User: How can a minibinder cover a stretch of β-sheet where greasy side chains lie among polar ones and exposed backbone groups? The target is bacterial large ribosomal subunit protein bL21.

Target sequence: MTDKEKVKDAYAVVLTGGKQYMVKENDTVEVELLGAEAGEKIELDSVLALSDGKNLQVGNPVIKDAKVSCTVVDNIKGKKVINFKKKRRKGYKRKMGHRQNLTVLQVNSIK

Starting binder: SEEEIIEELKRRAEKIANEIINALKKKYNAPAEAVNVSDMLLKLPDYITFPVTLTVRVIKNGKRIYIGYLYEVIYKDGKFTHNIHKVLEEVQ

Here is the predicted structure of the unmutated complex.
């Protein structure tokens, strides 16, 4: 029987690509590139914390058997962030663009 | 107002992050800085909470120590409270 009366999984904290991400069911989150294809379903199993909105469970360092199910939406390059200079003569070289390679995930469920 | 409550939650969250970083600088007698922050705002039937993850990098003796925290700033029954948990520590 599905537990329809409980507040489920208000958020989870996952570790992927060396970074922590706070995620919630039905969110879209951009994480470090995972090497997965768009449409692929994946599970993130390095869950550091779970909250159901009332109680916070914190792992040591991970919560055993906790998983976040996601679908890969896309793999993208992150937006370049440039301090745009005012109109002036620029030398030879523009500031080199720096973009992170990111995977966009749709969060399906947190267990 | 709700907007004022939300801004106060965020202000307190920033203060907590600064206190953590400063405490780590003192603990390790070394430079420390935030290298990752992730947060969200949750409106629940009985309260509003603003959970934050914070990763701090400490550089000591050529080694990089990454310490991860989860904290929540909570508004409930007209009062602001918070909790803080250390959730990760890695040495590189």
């Amino acid at each position: 029987m599905t537990d329809k009366e409980k507040v489920k999984d208000a958020y989870a904290v996952v570790l992927t690509g060396g970074k922590q991400y706070m995620v919630k069911e039905n969110d879209t989150v951009e994480v470090e590139l995972l090497g997965a294809e768009a449409g692929e379903k994946i599970e993130l199993d390095s869950v550091l914390a779970l909250s159901d909105g009332k109680n916070l469970q914190v792992g040591n360092p991970v919560i055993k058997d906790a998983k976040v199910s996601c679908t890969v939406v896309d793999n993208i390059k992150g937006k370049k962030v440039i301090n745009f200079k005012k109109k002036r003569r620029k030398g030879y070289k523009r500031k080199m663009g720096h973009r992170q390679n990111l995977t966009v995930l749709q969060v399906n469920s947190i267990k | 107002s709700e907007e004022e409550i939300i801004e106060e939650l965020k202000r307190r969250a920033e203060k907590i992050a600064n206190e953590i970083i400063n405490a780590l600088k003192k603990k390790y007698n070394a430079p420390a800085e935030a290298v990752n922050v992730s947060d969200m705002l949750l409106k629940l039937p009985d309260y509003i909470t603003f959970p934050v993850t914070l990763t701090v990098r400490v550089i000591k003796n050529g080694k990089r120590i990454y310490i991860g925290y989860l904290y929540e700033v909570i508004y409930k029954d007209g009062k602001f409270t918070h909790n803080i948990h250390k959730v990760l520590e890695e040495v590189q």

Model: It has to bury the nonpolar surface while leaving polar groups with partners or access to water. The starting binder mostly uses its own strands, laying Met40 and Pro51 against target Tyr11 and Met22, and Leu70 against target Val13 and Leu56. All structures and binding effects here are computed rather than measured.

User: What happens in the first trial, when binder Tyr47 changes to Arg?

Model: Predicted affinity is higher, and this variant becomes the parent, the design that further changes build on. In the binder's third strand, Tyr47 hydrogen-bonds to the backbone of target Gly53 and Lys54, whereas Arg rests against Lys54. Binder Ser38 also loses its bond to the target Met22 backbone, so the contacts do not readily explain the gain.

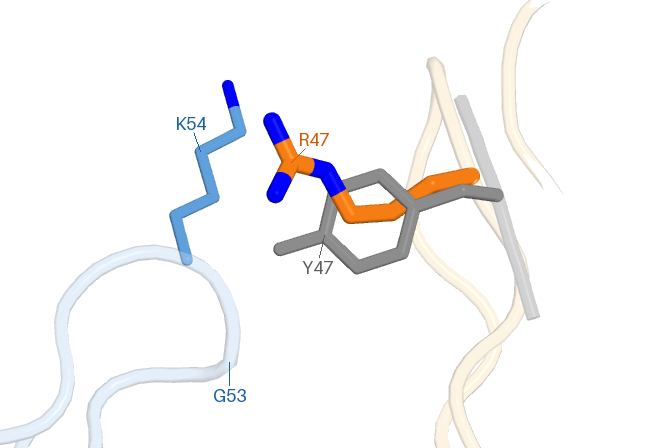
Tyr47 to Arg, with the old side chain gray, the new one orange, and target Gly53 and Lys54 blue. Each close-up shows one of several predicted models, with close polar atoms joined by dashes; the discussion ignores those that don't recur across predictions.

User: What about Ser38 to Tyr with Thr55 to Trp?

Model: Computed binding goes down sharply. In the parent, these small strand residues only graze target Met22 and Gln20, respectively, and the variant cannot be placed reliably. Two large rings may crowd the interface, though either could be responsible.

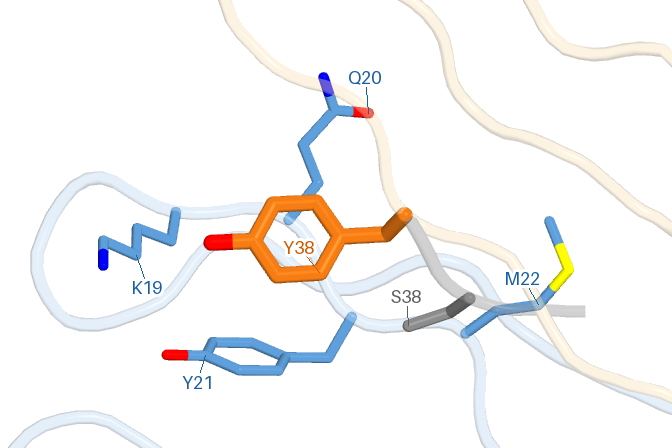
Ser38 to Tyr near target Gln20, Tyr21 and Met22.

User: And Ser38 to Gln with Leu88 to Tyr?

Model: The modelled interaction gets much stronger, and both changes enter the parent. Gln38, in the first strand, lies against target Tyr21 and Met22 and hydrogen-bonds to the Met22 backbone. Tyr88, in the fifth, keeps leucine's contact with target Leu15 and adds Gln20 and Leu48, while binder Val87 also meets Leu48. Longer reach plausibly helps at both positions, but their shares cannot be separated.

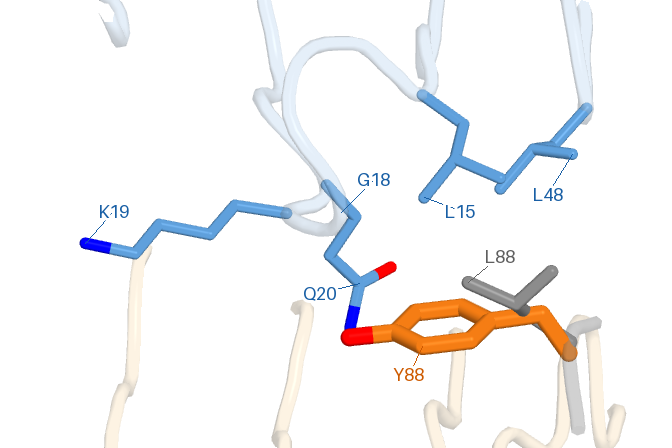
Leu88 to Tyr near target Leu15, Gln20 and Leu48.

User: How does Arg47 to Gln fare alongside Thr49 to Val?

Model: Predicted affinity is about the same, so the parent stays. Gln47 has less contact with target Lys54 than Arg does, and position 49 only brushes target Gly53 with either side chain. This suggests that the arginine's contact contributes little.

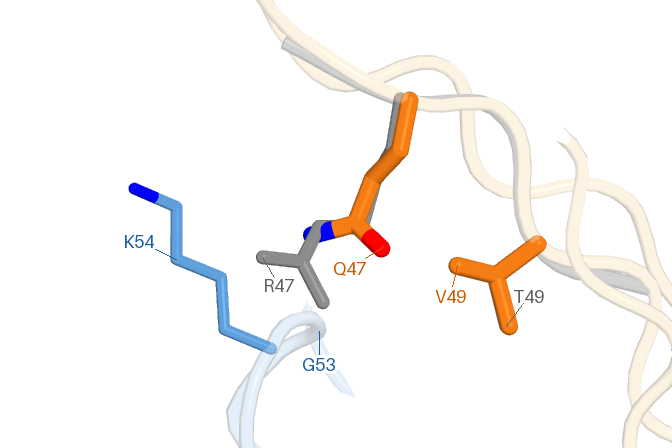
Arg47 to Gln and Thr49 to Val beside target Gly53 and Lys54.

User: What does Tyr69 to Leu do?

Model: Computed binding hardly moves, and the change is not kept. Either residue at this fourth-strand position just skims target Gln20, so the ring seems dispensable. Binder Met40 gains contact with target Lys24, to no evident benefit.

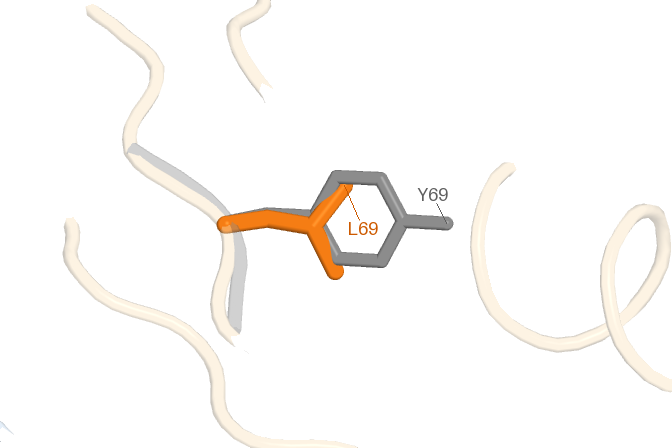
Tyr69 to Leu, with no target residue close enough to be drawn.

User: Suppose Thr55 goes to Ser and His85 to Tyr?

Model: That pair is expected to reduce affinity. Ser55 preserves the hydrogen bond to target Gln20, and Tyr85 adds target Leu56 to histidine's contact with Val58. Elsewhere, however, binder Arg47 leaves target Lys54 and binder Leu70 leaves target Tyr11, perhaps because the sheet settles differently.

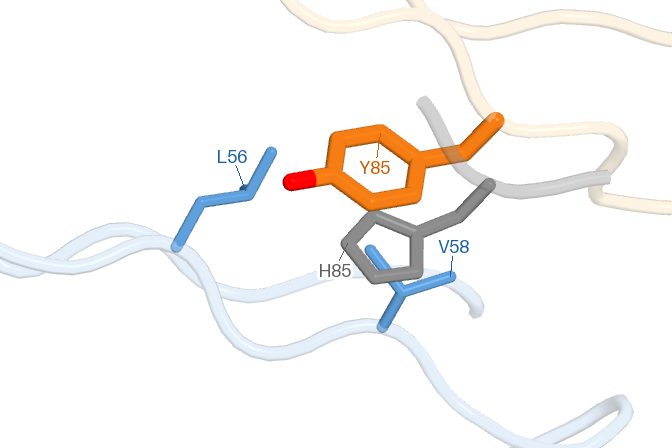
His85 to Tyr beside target Leu56 and Val58.

User: What comes of Pro51 to Trp?

Model: It is predicted to weaken binding greatly. Pro51, in the third strand, nestles against target Tyr11 and Met22, and with Trp no dependable arrangement of the complex emerges. The indole is probably too big for that space, and proline's backbone constraint may matter too.

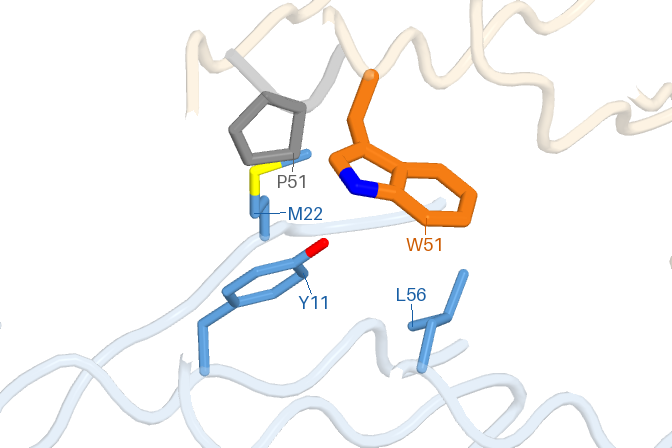
Pro51 to Trp near target Tyr11, Met22 and Leu56.

User: And Leu70 to Phe together with Asn83 to Glu?

Model: Predicted affinity is far lower. Phe70 retains leucine's contacts with target Tyr11, Val13 and Leu56 and adds Ala49, while Glu83 loses asparagine's faint touch on Leu56. Binder Glu72 no longer hydrogen-bonds to target Tyr11, and binder Arg47 parts from target Lys54. The ring may wedge the surfaces apart despite touching more, but the new charge could also be at fault.

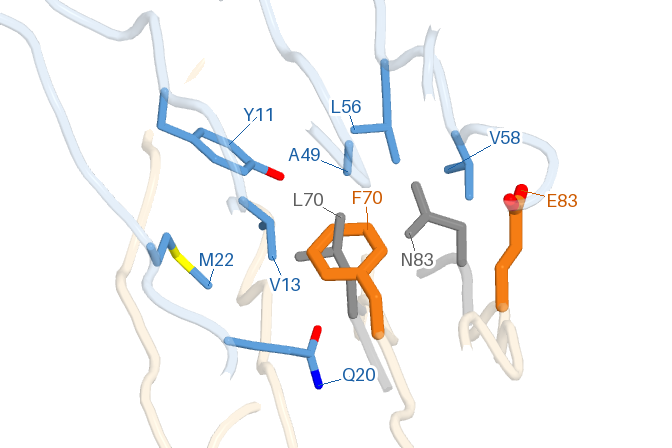
Leu70 to Phe and Asn83 to Glu near target Tyr11, Val13, Ala49 and Leu56.

User: How about Glu14 to Asp with Gly68 to Thr?

Model: The modelled interaction is essentially unchanged, and the parent stands. Position 14, in the binder's helix, has no stable target contact either way. Thr68 meets and hydrogen-bonds to target Gln20, which glycine scarcely reaches. Binder Gln38 gains a bond to that residue's backbone, but binder Thr53 and Leu54 lose their hold on it, so the exchanges may cancel.

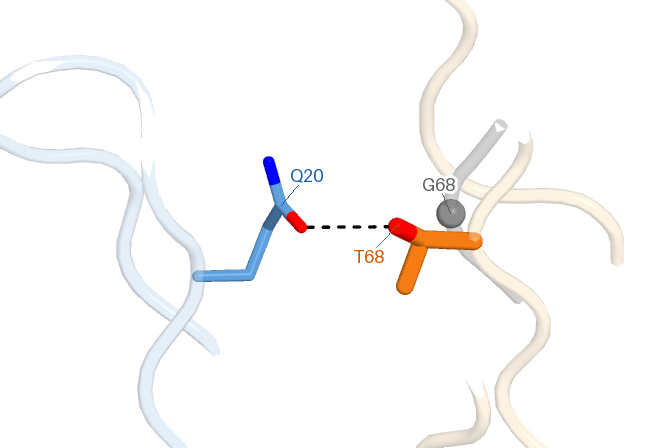
Gly68 to Thr beside target Gln20.

User: What follows from Asp39 to Ile and Thr53 to Asn?

Model: Computed binding goes down steeply. Position 39 remains marginal to target Met22. Asn53 keeps threonine's contacts with target Gln20 and Met22 and adds a hydrogen bond to Gln20, but gives up Val13. Binder Leu54 and Tyr88 also lose contacts with Gln20. A polar amide probably suits the greasy valine poorly, although this trial does not isolate it.

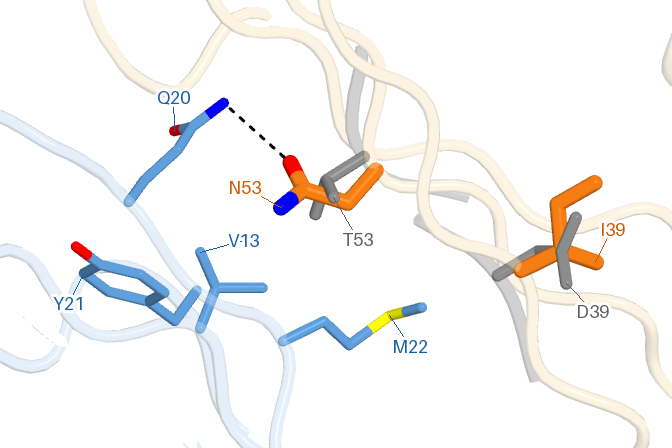
Thr53 to Asn and Asp39 to Ile near target Val13, Gln20 and Met22.

User: What if Arg47 changes to Glu and Glu72 to Gln?

Model: The modelled interaction gets weaker. Glu47 only skirts target Gly53 and Lys54, forming no salt bridge despite the lysine's opposite charge. Gln72 still hydrogen-bonds to target Tyr11 but loses glutamate's contact with Leu56. Either change could account for the decline.

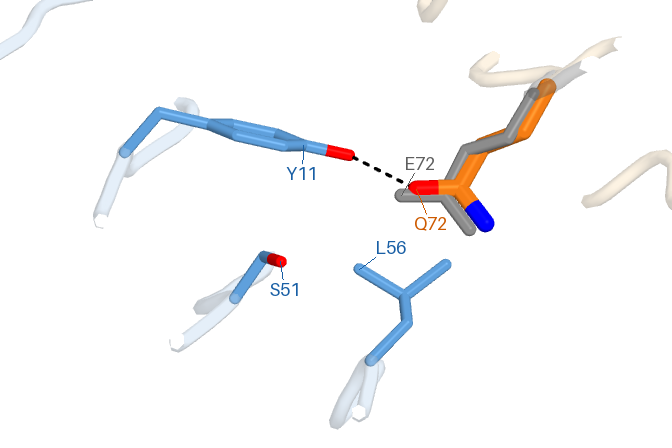
Glu72 to Gln near target Tyr11, Ser51 and Leu56.

User: And Asn83 to Trp alone?

Model: This is expected to reduce affinity severely. Asn83, in the fifth strand, hardly reaches target Leu56, yet the Trp variant has no trustworthy placement. A position with little contact may still lack room for a large ring.

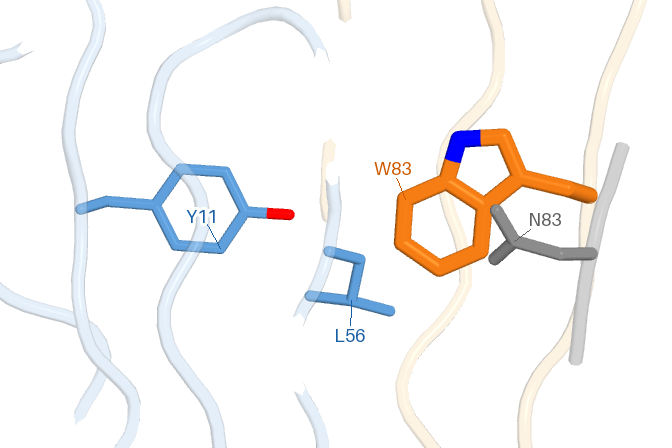
Asn83 to Trp near target Tyr11 and Leu56.

User: How does Thr53 to Leu do with Gly68 to Thr?

Model: Together they are predicted to strengthen binding, and both pass into the parent. Leu53 covers target Val13, Gln20 and Met22, as threonine does, and extends to Tyr21. Thr68 hydrogen-bonds to target Gln20, while binder Leu54 and Thr55 lose their bonds to it. Since Thr68 makes little difference when paired with Asp14, the larger nonpolar side chain at 53 is the likelier cause, though the two may cooperate.

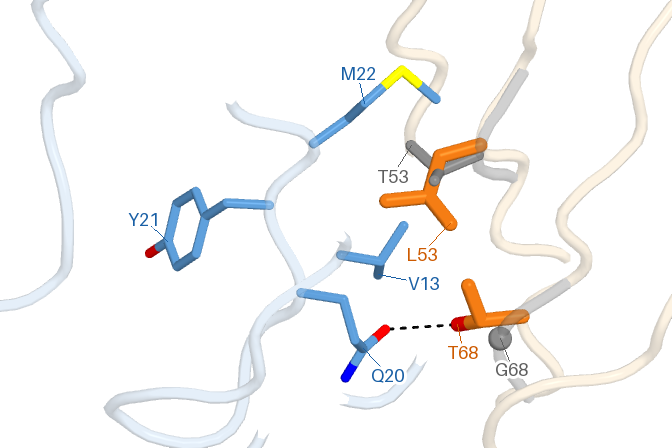
Thr53 to Leu and Gly68 to Thr beside target Val13, Gln20, Tyr21 and Met22.

User: What about Met40 to Arg with Arg47 to Ala?

Model: Predicted affinity stays roughly level, and neither change is adopted. In its loop, Arg40 keeps methionine's contacts with target Met22 and Lys24, loses Tyr11 and forms a salt bridge with target Asp27. Ala47 lets go of target Lys54. The effects may offset each other, or each may be small.

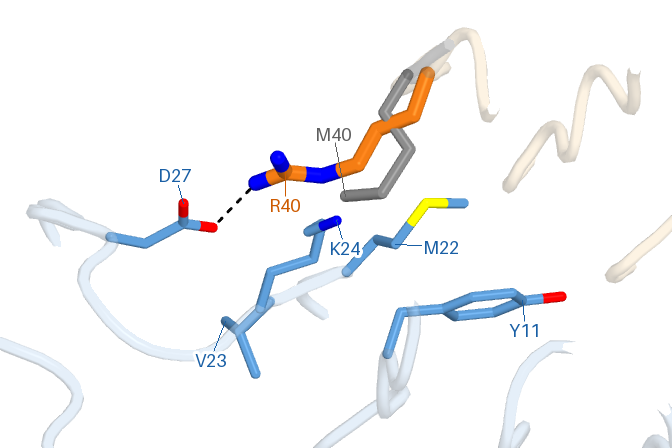
Met40 to Arg near target Tyr11, Met22, Lys24 and Asp27.

User: What is the effect of Leu70 to Lys?

Model: The modelled interaction gets far weaker. Leu70 sits in the hydrophobic patch of target Tyr11, Val13 and Leu56, and the Lys variant finds no convincing fit. Burying a charge there would probably strip it of water without offering a partner.

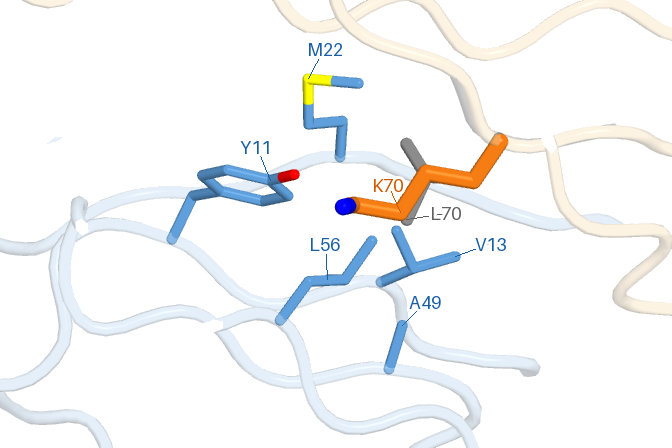
Leu70 to Lys, laid onto the parent's pose, near target Tyr11, Val13 and Leu56.

User: And Thr49 to Tyr with Leu70 to Tyr?

Model: Computed binding goes down a long way. Thr49 is only fleetingly near target Gly53, whereas Leu70 occupies the hydrophobic patch, and the variant's contacts are too uncertain to read. As in the Phe trial, a ring may fit poorly at 70, but a second change again clouds that inference.

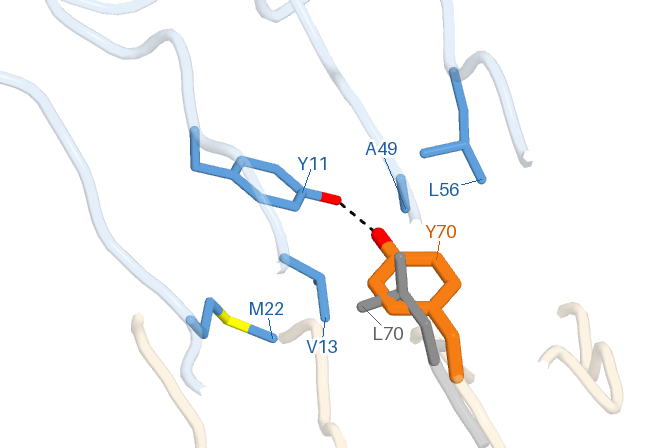
Leu70 to Tyr near target Tyr11, Val13 and Leu56.

User: How do Thr68 to Tyr and Leu70 to Asp turn out?

Model: They are predicted to weaken binding drastically, leaving no reliable model of the complex. The changes remove both the threonine that bonds to target Gln20 and the leucine that covers the patch. A carboxylate among nonpolar groups is a likely problem, and bulk at 68 may add to it.

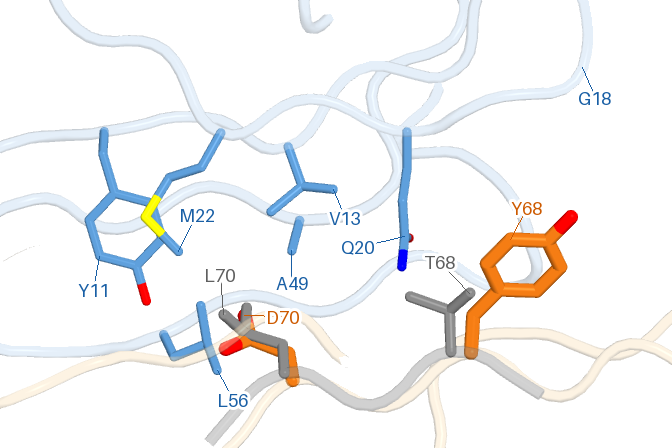
Leu70 to Asp and Thr68 to Tyr near target Tyr11, Val13, Gln20 and Leu56.

User: What happens with His85 to Val and Tyr88 to Gln?

Model: Predicted affinity is lower. Val85 touches target Leu56 and Val58, as histidine does. Gln88 keeps target Leu15 and hydrogen-bonds to Gln20, but lacks the ring's packing against Gln20 and Leu48, and binder Glu72 slips off target Leu56. The new bond seems not to repay the lost packing.

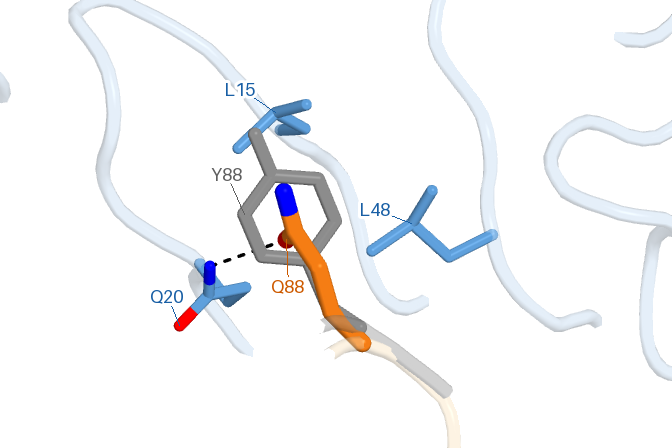
Tyr88 to Gln beside target Leu15, Gln20 and Leu48.

User: Which design comes out best overall?

Model: It is the parent carrying Ser38 to Gln, Tyr47 to Arg, Thr53 to Leu, Gly68 to Thr and Leu88 to Tyr. Its predicted affinity is far higher than the starting binder's, and its interface is modelled with confidence.

Final binder: SEEEIIEELKRRAEKIANEIINALKKKYNAPAEAVNVQDMLLKLPDRITFPVLLTVRVIKNGKRIYITYLYEVIYKDGKFTHNIHKVYEEVQ

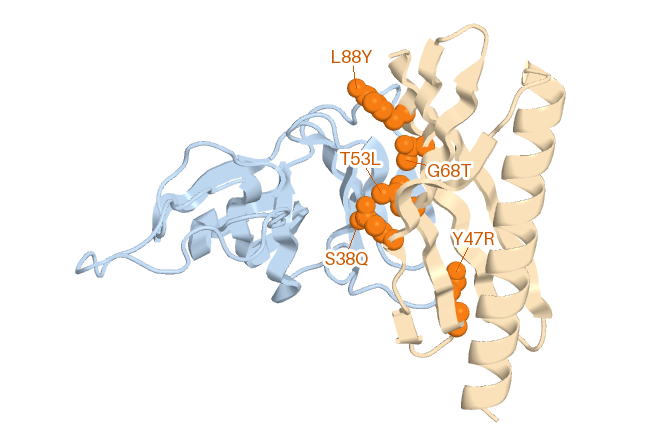
The whole final complex, with the target pale blue, the binder pale orange and side chains that differ from the start as orange spheres.

User: So what does this target want from a binder?

Model: The predictions favor a nonpolar center of modest bulk, with binder Pro51, Leu53 and Leu70 covering target Tyr11, Val13, Met22 and Leu56. Around it, they favor Gln38 bonding to the target backbone, paired with Tyr88 spanning target Leu15, Gln20 and Leu48. Binder Thr68 and Glu72 supply polar partners for target Gln20 and Tyr11, and binder His85 covers target Leu56 and Val58. Binder positions 40, 47 and 69 look more tolerant, although Arg is preferred to Tyr at 47.

They disfavor Trp at 51 or 83 and Lys at 70. On the less certain evidence of paired changes, they also argue against Asp or a ring at 70, Asn at 53, and large rings at 38 and 55 together. An extra hydrogen bond is not expected to help when it comes at the cost of nonpolar packing.